A tryptophan, with the broadest ring system of any side chain, stood out among the strand residues of the target, a lipocalin-like domain-containing protein from Chryseobacterium. The binder was a nanobody, and each mutant of it was compared with the baseline, meaning the best design up to that point. All structures and binding effects came from computation, not experiment.

Target sequence: MMKSFSYLFIFFLTAISSNAFSQQIQKEMIVGKWQPYLSTLEAYDFTGKKEVKTDSKFSANDIMQFNADGSINDGGQRYYSYSIEPDTKTLYLFDELHYEKKFEISQLDKTTMKLIMRVAETHNERTSRGIWTLILKRKK

Starting nanobody: EVQLVESGGGLVQPGRSLTLSCAASGFTISKGYVGWYRQAPGKQRELVAAIKLKEIRYADSVKGRFTISRDNAKNSIYLQMNSLRPEDTALYYCAAELELSIFAYWGQGTQVTVSS

Predicted structure:
């Protein structure tokens, strides 16, 4: 029985302006092990139809370890290193070939990190947008 | 459901060629990162080759011998491995990442063994 294909029609956007936390981001606040906890995609297709998909099925294989030297250990996942830009509260993740992902850090405290990535895709002159949110919890 | 299935591994003599295939289902590979990784016993997994959009990149150890390609009509990724050496012996994994995620999906791997 296959229902999974109906999950995959989403990449669309609610614009959320969130960035009120004023605490300065320091690298030591990110160093350590972080367990992905909740992933949410808010998406609008080109007609404005909104869809929301949430995923909480994460395991220990998804733990990301951010090291003080700027490297990442993640159990063989794709990312190799990271950097932060404190002034814009931005996290960059890089793979071994220097492809990057850019995230806004919308929450960061001793137990929780919240990352936001905003995306847009145009296909046949139709633009679709999405807001991907990942909540991570610090692991001992 | 996202799934990646590798095939094409085997035992070959040094200097010979193999083509690995990776069939994807549950997502479209033309929109995201796809790559081949390998892991030899006792070693860390390493990136061999990757495609993102129009960019193709190779590890230095395989440049000029290996070629990655993507067939969007078949939703598949290939790795052509020429001039194989014993040090290419490894379990080869296909990986993919959707544009809207940082999490890679991995196949189960296909074994390549290069020995006389």
């Amino acid at each position: 029985m296959m229902k999974s294909f109906s999950y995959l029609f989403i990449f669309f956007l609610t614009a959320i302006s969130s960035n009120a936390f004023s605490q300065q981001i320091q690298k030591e606040m990110i160093v350590g092990k972080w367990q992905p906890y909740l992933s949410t995609l808010e998406a609008y297709d080109f007609t404005g139809k909104k869809e929301v998909k949430t995923d909480s099925k994460f395991s220990a294989n998804d733990i990301m370890q951010f090291n003080a030297d700027g490297s990442i250990n993640d159990g063989g996942q794709r990312y190799y290193s990271y950097s932060i830009e404190p002034d814009t509260k931005t996290l960059y993740l890089f793979d071994e070939l220097h492809y990057e992902k850019k995230f806004e850090i919308s929450q960061l405290d001793k137990t929780t990190m919240k990352l936001i990535m905003r995306v847009a895709e145009t296909h046949n002159e139709r633009t679709s947008r999405g807001i991907w949110t990942l909540i991570l919890k610090r692991k001992k | 459901e996202v799934q990646l299935v590798e095939s094409g591994g085997g035992l070959v003599q040094p200097g010979r060629s193999l083509t690995l295939s990776c069939a994807a289902s549950g997502f479209t590979i033309s929109k995201g990162y796809v790559g081949w990784y390998r892991q030899a016993p006792g070693k860390q997994r390493e990136l061999v080759a990757a495609i993102k959009l129009k960019e193709i990149r190779y590890a230095d150890s395989v440049k000029g011998r290996f070629t990655i390609s993507r067939d969007n009509a078949k939703n598949s990724i290939y790795l052509q491995m020429n001039s194989l050496r014993p040090e290419d012996t490894a379990l080869y994994y296909c990986a993919a990442e959707l544009e809207l995620s940082i999490f890679a999906y991995w196949g189960q791997g296909t074994q390549v063994t290069v020995s006389s």

Numbering ran sequentially along each chain, without an antibody scheme. The starting nanobody, the first baseline, could not be placed reliably on the target.

The first mutant paired Arg57→Ile in CDR2 with Ile102→Trp in CDR3 and was predicted to bind worse. It gave up a positive charge and enlarged a hydrophobic side chain, but with neither design reliably docked, no contact could explain the result.

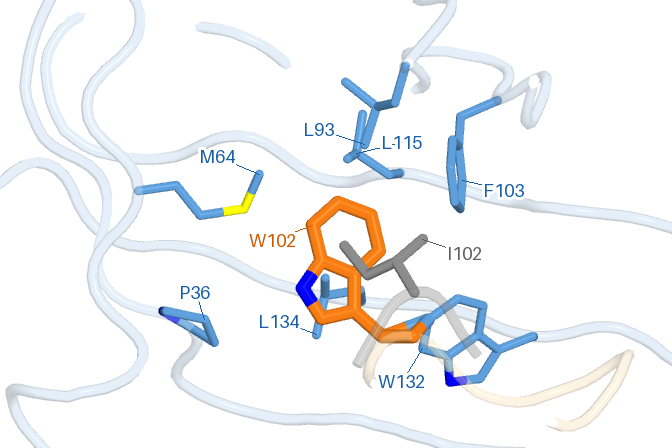
Ile102→Trp, with the old side chain in gray, the new one in orange, and target residues including Pro36, Met64 and Trp132 in blue. Dashes in these pictures mark polar contacts in a single prediction; the text counts only contacts that most of the models share.

Arg57→Lys alone left predicted binding about the same. The swap preserved the positive charge in CDR2, the binding mode remained uncertain, and the starting design stayed as the baseline.

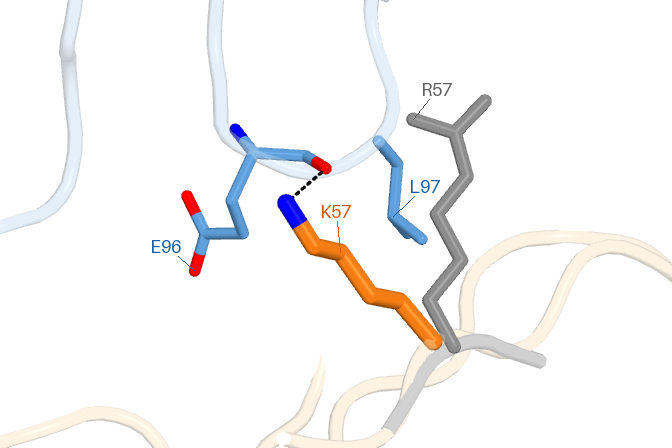
Arg57→Lys near target Glu96 and Leu97, with the old binder overlaid on the new pose.

Gly26→Ile in CDR1, together with Ile102→Val, brought a predicted loss. Replacing glycine restricts the backbone, and valine offers less hydrophobic surface than isoleucine, but there was no trustworthy complex in which to examine either effect.

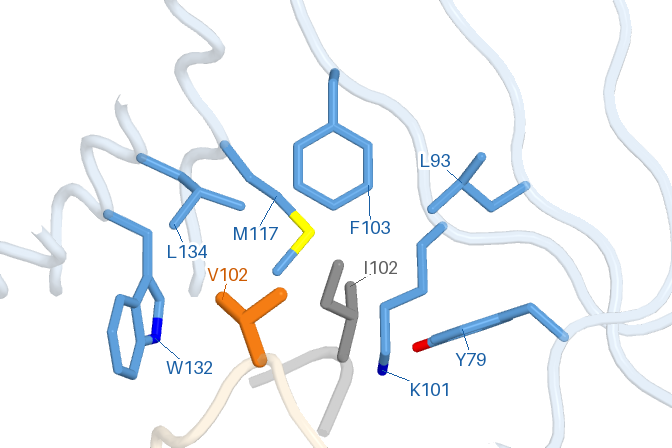
Ile102→Val among target residues including Tyr79, Trp132 and Leu134.

With Glu97→Ile in CDR3, the nanobody was predicted to bind worse. This single mutation suggested that the acidic side chain was useful, although the unresolved placement left its role unclear.

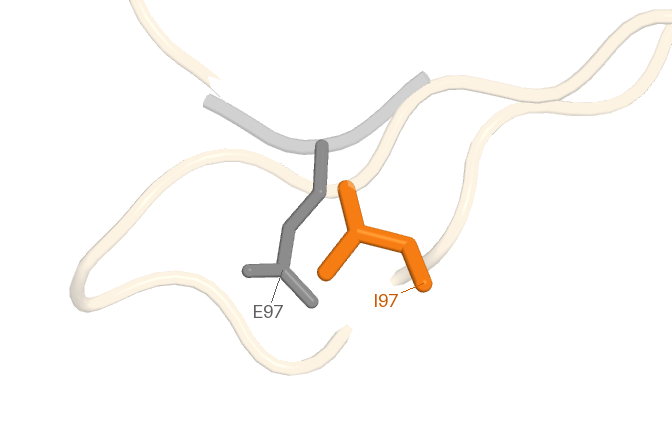
Glu97→Ile, with the old binder overlaid on the new pose and no target residue near enough to draw.

Glu55→Asp in CDR2 and Leu100→Phe in CDR3 produced a large predicted gain. The nanobody now took up a defined position. Its Asp55 lay against target Tyr99 and made a backbone hydrogen bond to it, while its Phe100 rested on target Leu41, Val119 and Trp132. A flat aromatic ring plausibly covered that hydrophobic strand surface more fully than leucine, and the shorter acid may have let CDR2 sit closer. Neither mutation was tried alone, so the credit belonged to the pair, and both entered the baseline.

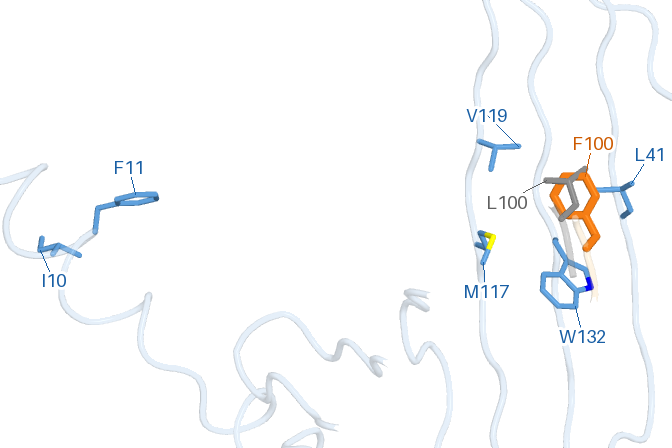
Leu100→Phe with target residues including Leu41, Val119 and Trp132.

A mutant combining Ala59→Trp, Ser101→Trp, Ile102→Trp and Phe103→Lys was predicted to bind worse. In CDR2, Trp59 pressed against target Glu96 and Leu97. In CDR3, Trp101 reached target Ser39, and Trp102 picked up target Pro36 and Phe58 while leaving the target's own Phe103. Binder Lys103 formed a salt bridge with target Asp62 but surrendered the ring's packing on target Pro36 and Met64. The lost packing or the added bulk may have outweighed the new contacts.

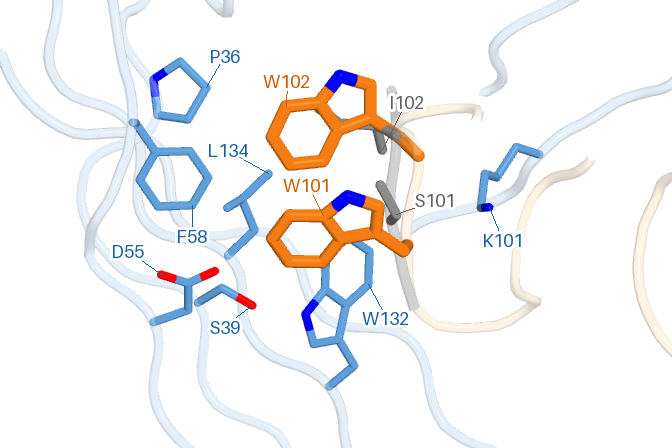
Ile102→Trp and Ser101→Trp with target residues including Pro36, Ser39, Phe58 and Trp132.

Lys52→Arg, Tyr58→Arg, Phe100→Met and Ser101→Asn together gave a predicted loss. Binder Arg52 still touched target Tyr99 but brought its positive charge near target Arg78 and Lys101. Binder Met100 held only Val119 of the target's hydrophobic patch, binder Asn101 lacked serine's backbone hydrogen bond to target Lys101, and binder Arg58 found no lasting partner. The whole nanobody shifted, with charge repulsion and thinner packing both plausible causes.

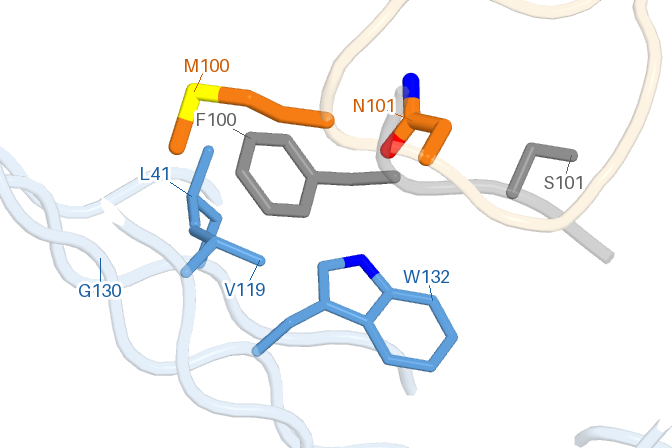
Phe100→Met and Ser101→Asn beside target Leu41, Val119, Gly130 and Trp132.

The single mutant Ala104→Pro, in CDR3, was predicted to bind better. Both side chains lay against target Arg78, and the changes appeared around them. Binder Ile102 gained a backbone hydrogen bond to target Tyr79 and binder Phe103 reached target Asp74, while binder Glu97 and Glu99 lost hydrogen bonds to target Tyr79 and Lys101, respectively. Proline restricts the backbone, so it may have held the loop in a shape that suited its hydrophobic neighbors. Pro104 was carried forward.

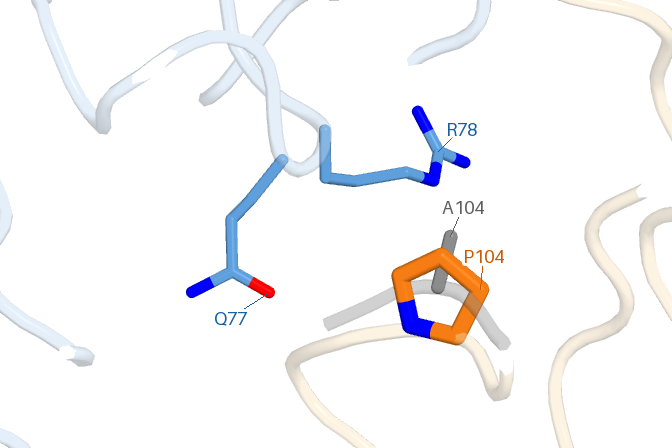
Ala104→Pro next to target Gln77 and Arg78.

Tyr33→Glu, Ser101→Met, Phe103→Tyr and Pro104→Thr led to a large predicted loss, and the mutant had no dependable placement. In the baseline, Tyr33 of CDR1 had leaned on target Arg78 and Tyr99, while binder Phe103 had fitted among target Asp62, Met64, Asp74 and the stretch from Gln77 to Tyr79. Removing one ring, adding a hydroxyl to another and releasing the proline could each have contributed.

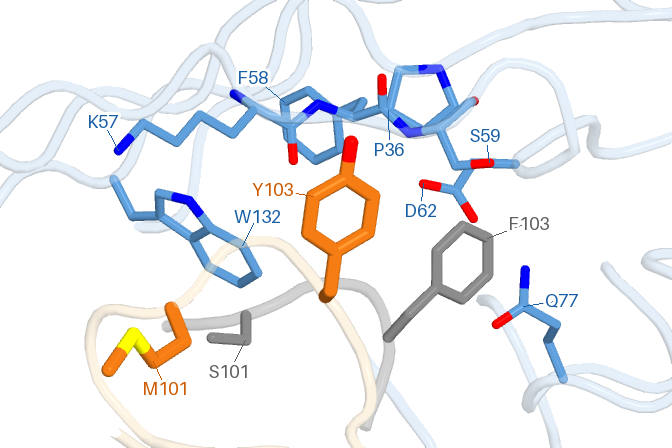
Phe103→Tyr and Ser101→Met overlaid on the baseline pose, with target residues including Pro36, Asp62, Gln77 and Trp132.

Ser101→Thr made no appreciable difference to predicted binding. Like serine, threonine only grazed target Lys101 and Trp132, so its extra methyl group apparently had little to pack against. The baseline kept serine.

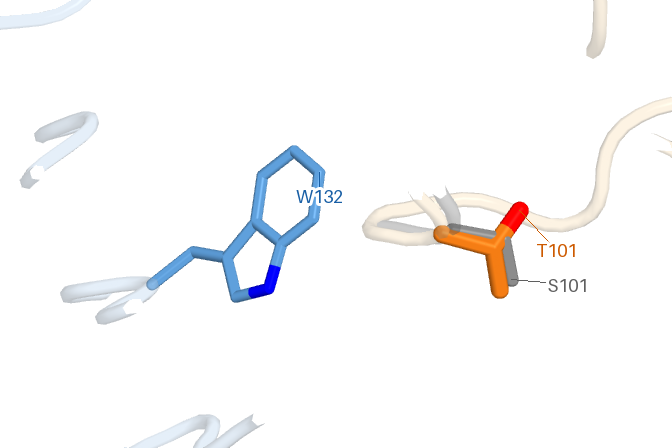
Ser101→Thr beside target Trp132.

Ile29→Val, Gly32→Ala, Lys54→Ser and Leu98→Pro yielded a mutant predicted to bind about as well as the baseline. None of the original residues had a persistent target contact, and among the replacements only Pro98 brushed target Lys101. Elsewhere, some hydrogen bonds were traded for others. These peripheral positions seemed to tolerate the mutations, but none was adopted.

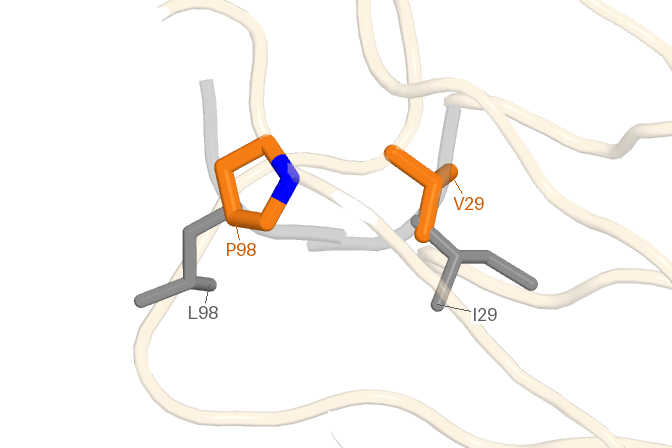
Leu98→Pro and Ile29→Val, with no target residue near enough to draw.

After Tyr58→Ser and Ala59→Val in CDR2, predicted binding was essentially unchanged. Binder position 58 skimmed target Leu97 with or without its ring, and Val59 made firmer contact with that leucine than alanine had. Extra packing on this target loop brought no net benefit in this pairing, and the baseline stood.

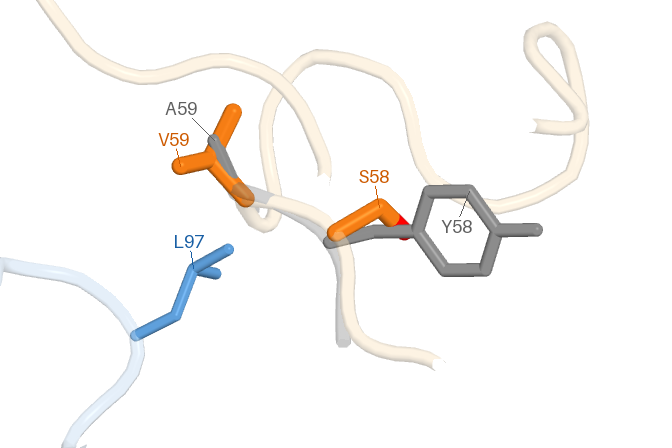
Ala59→Val and Tyr58→Ser alongside target Leu97.

The mutant carrying Phe100→Ser and Pro104→Ser was predicted to bind far worse. Binder Ser100 kept target Val119 but lost Leu41 and Trp132, and binder Ser104 scarcely reached target Arg78. The nanobody moved, taking its Tyr33 away from target Tyr99. The small polar side chains probably removed a hydrophobic anchor and loosened CDR3 at once, though their separate costs were unknown.

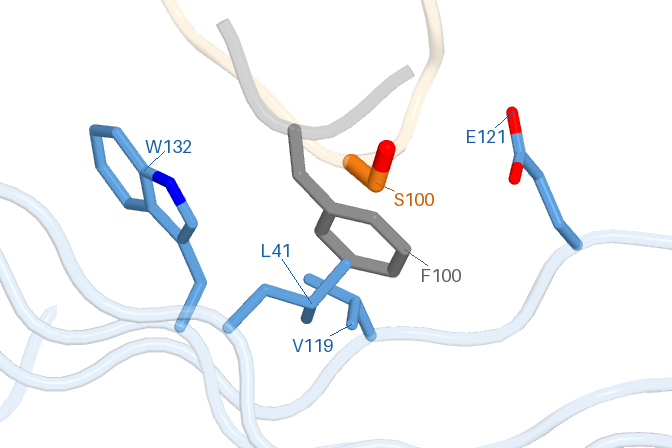
Phe100→Ser with target Leu41, Val119, Glu121 and Trp132.

Tyr33→Trp, Lys52→Leu, Ile56→Thr and Ser101→Thr delivered a predicted gain. Binder Trp33 retained the packing on target Arg78 and Tyr99 and added a hydrogen bond to target Asp95. Binder Leu52 lay on target Tyr99 as lysine had, but without a positive charge in the vicinity of target Arg78 and Lys101. Binder Asp55 also gained a hydrogen bond to that tyrosine, while both threonines made only glancing contact. Ser101→Thr had been neutral alone, so a better fit around target Tyr99 was a reasonable explanation, though no single mutation could be credited. All four joined the baseline.

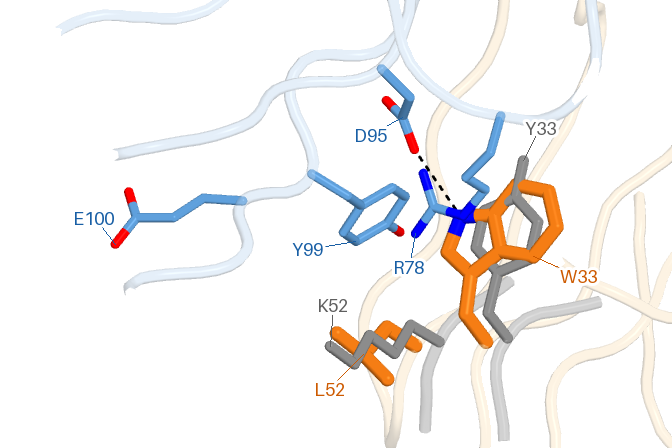
Tyr33→Trp and Lys52→Leu with target Arg78, Asp95, Tyr99 and Glu100.

Combining Asp55→Ala, Tyr58→Lys, Ile102→Pro and Phe103→Gly caused a large predicted loss and left no credible docked structure. Alanine lacked the carboxylate that had met target Tyr99, and glycine removed the ring that had lain between target Pro36, Met64 and Tyr79. Proline, which has no backbone NH, may have disturbed both the packing of binder position 102 and its hydrogen bond to target Tyr79. CDR2 and CDR3 had probably been weakened together.

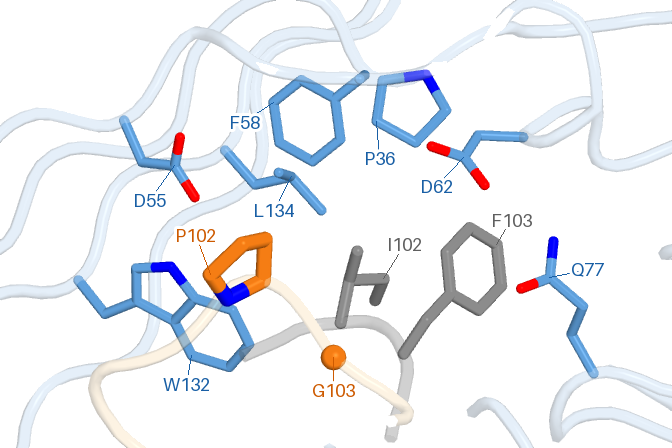
Ile102→Pro and Phe103→Gly overlaid on the baseline pose, with target residues including Pro36, Asp62, Trp132 and Leu134.

With Trp33→Tyr, Tyr58→Ile, Phe100→Val and Ile102→Met, the nanobody was predicted to bind worse. The contacts explained little, since most survived. Binder Tyr33 even hydrogen-bonded to target Asp95, showing that this bond did not require tryptophan, and Val100 touched the same target residues as phenylalanine. Binder Met102 exchanged target Pro36 for Met64, and binder Phe103 lost target Asp74. A smaller valine and a more flexible methionine may have met similar partners less snugly.

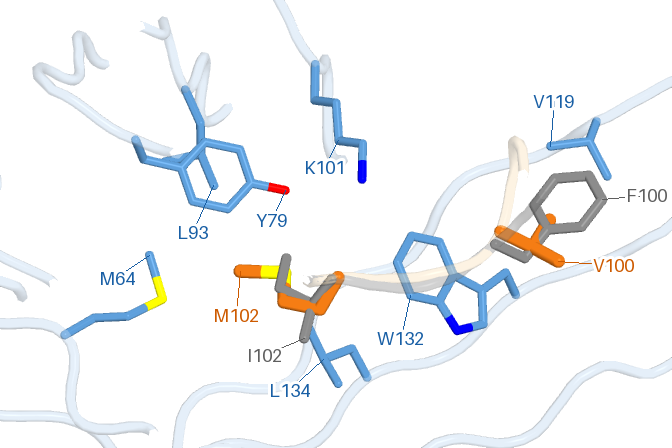
Ile102→Met and Phe100→Val with target residues including Met64, Tyr79, Val119 and Trp132.

Ile102→Asn on its own resulted in a large predicted loss. Isoleucine had nestled among target Pro36, Tyr79, Trp132 and Leu134. Asparagine, similar in size but polar, hydrogen-bonded to target Tyr79 and Lys101 and let go of Pro36 and Leu134. Farther off, the salt bridge from binder Lys31 to target Glu121 disappeared, although binder Glu99 gained one with target Lys53. The new polar contacts apparently could not repay the lost hydrophobic packing and the cost of taking an amide out of water.

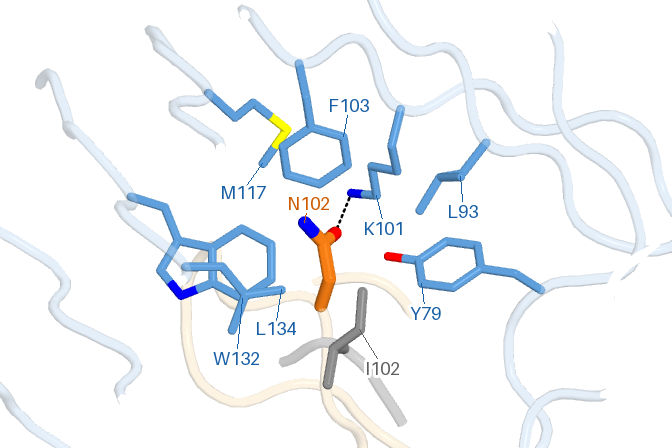
Ile102→Asn among target residues including Tyr79, Lys101, Trp132 and Leu134.

A mutant with Ala50→Asn, Asp55→Val, Thr101→Phe and Phe103→Thr was predicted to bind far worse, and its position on the target became uncertain. Binder Ala50 and Asp55 had both lain against target Tyr99, so their replacements may have spoiled that fit. In CDR3, a ring was added at a position that had hardly touched the target and removed from one that had packed broadly. These effects could not be separated.

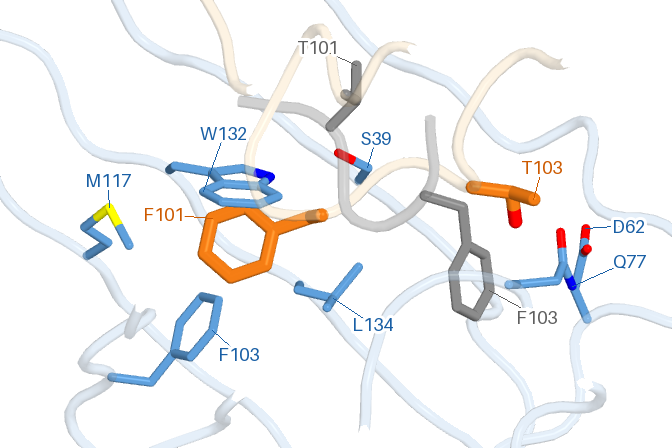
Phe103→Thr and Thr101→Phe overlaid on the baseline pose, with target residues including Ser39, Asp62, Gln77 and Trp132.

The best design overall carried Tyr33→Trp, Lys52→Leu, Glu55→Asp, Ile56→Thr, Leu100→Phe, Ser101→Thr and Ala104→Pro. It was predicted to bind far better than the starting nanobody, and its interface was modelled with confidence.

Final nanobody: EVQLVESGGGLVQPGRSLTLSCAASGFTISKGWVGWYRQAPGKQRELVAAILLKDTRYADSVKGRFTISRDNAKNSIYLQMNSLRPEDTALYYCAAELEFTIFPYWGQGTQVTVSS

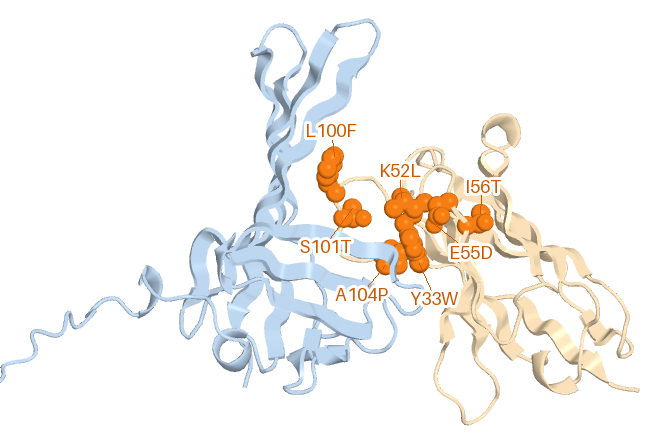
The whole final complex, with the target in pale blue, the binder in pale orange, and side chains that differ from the start as orange spheres.

The predictions favored a hydrophobic CDR3 laid across the target's surface around Trp132. That meant an aromatic ring at binder position 100 for target Leu41, Val119 and Trp132, isoleucine at 102 for target Pro36, Tyr79, Trp132 and Leu134, phenylalanine at 103 between target Met64 and the nearby loops, and proline at 104 against target Arg78. Single mutations supported Ile102 and Pro104, whereas the case for the phenylalanines rested on combined mutants.

They also favored surrounding target Tyr99 with a large aromatic at binder position 33, nonpolar side chains at 50 and 52, and aspartate at 55, all inferred from grouped mutations. In the final model, binder Glu97 formed salt bridges with target Arg78 and Lys101, binder Lys31 paired with target Glu121, and binder Arg57 hydrogen-bonded to the target backbone at Leu97 and His98. Framework residues Arg45, Leu47 and Trp106 added contacts with the target's loops. Binder positions 29, 32, 54, 58, 59 and 98 accepted some substitutions with little predicted effect. The predictions argued against a polar side chain at binder position 102 and, less directly, against shrinking 100 or 103, placing bulky residues at 101 or 102, or bringing positive charge toward target Arg78 and Lys101.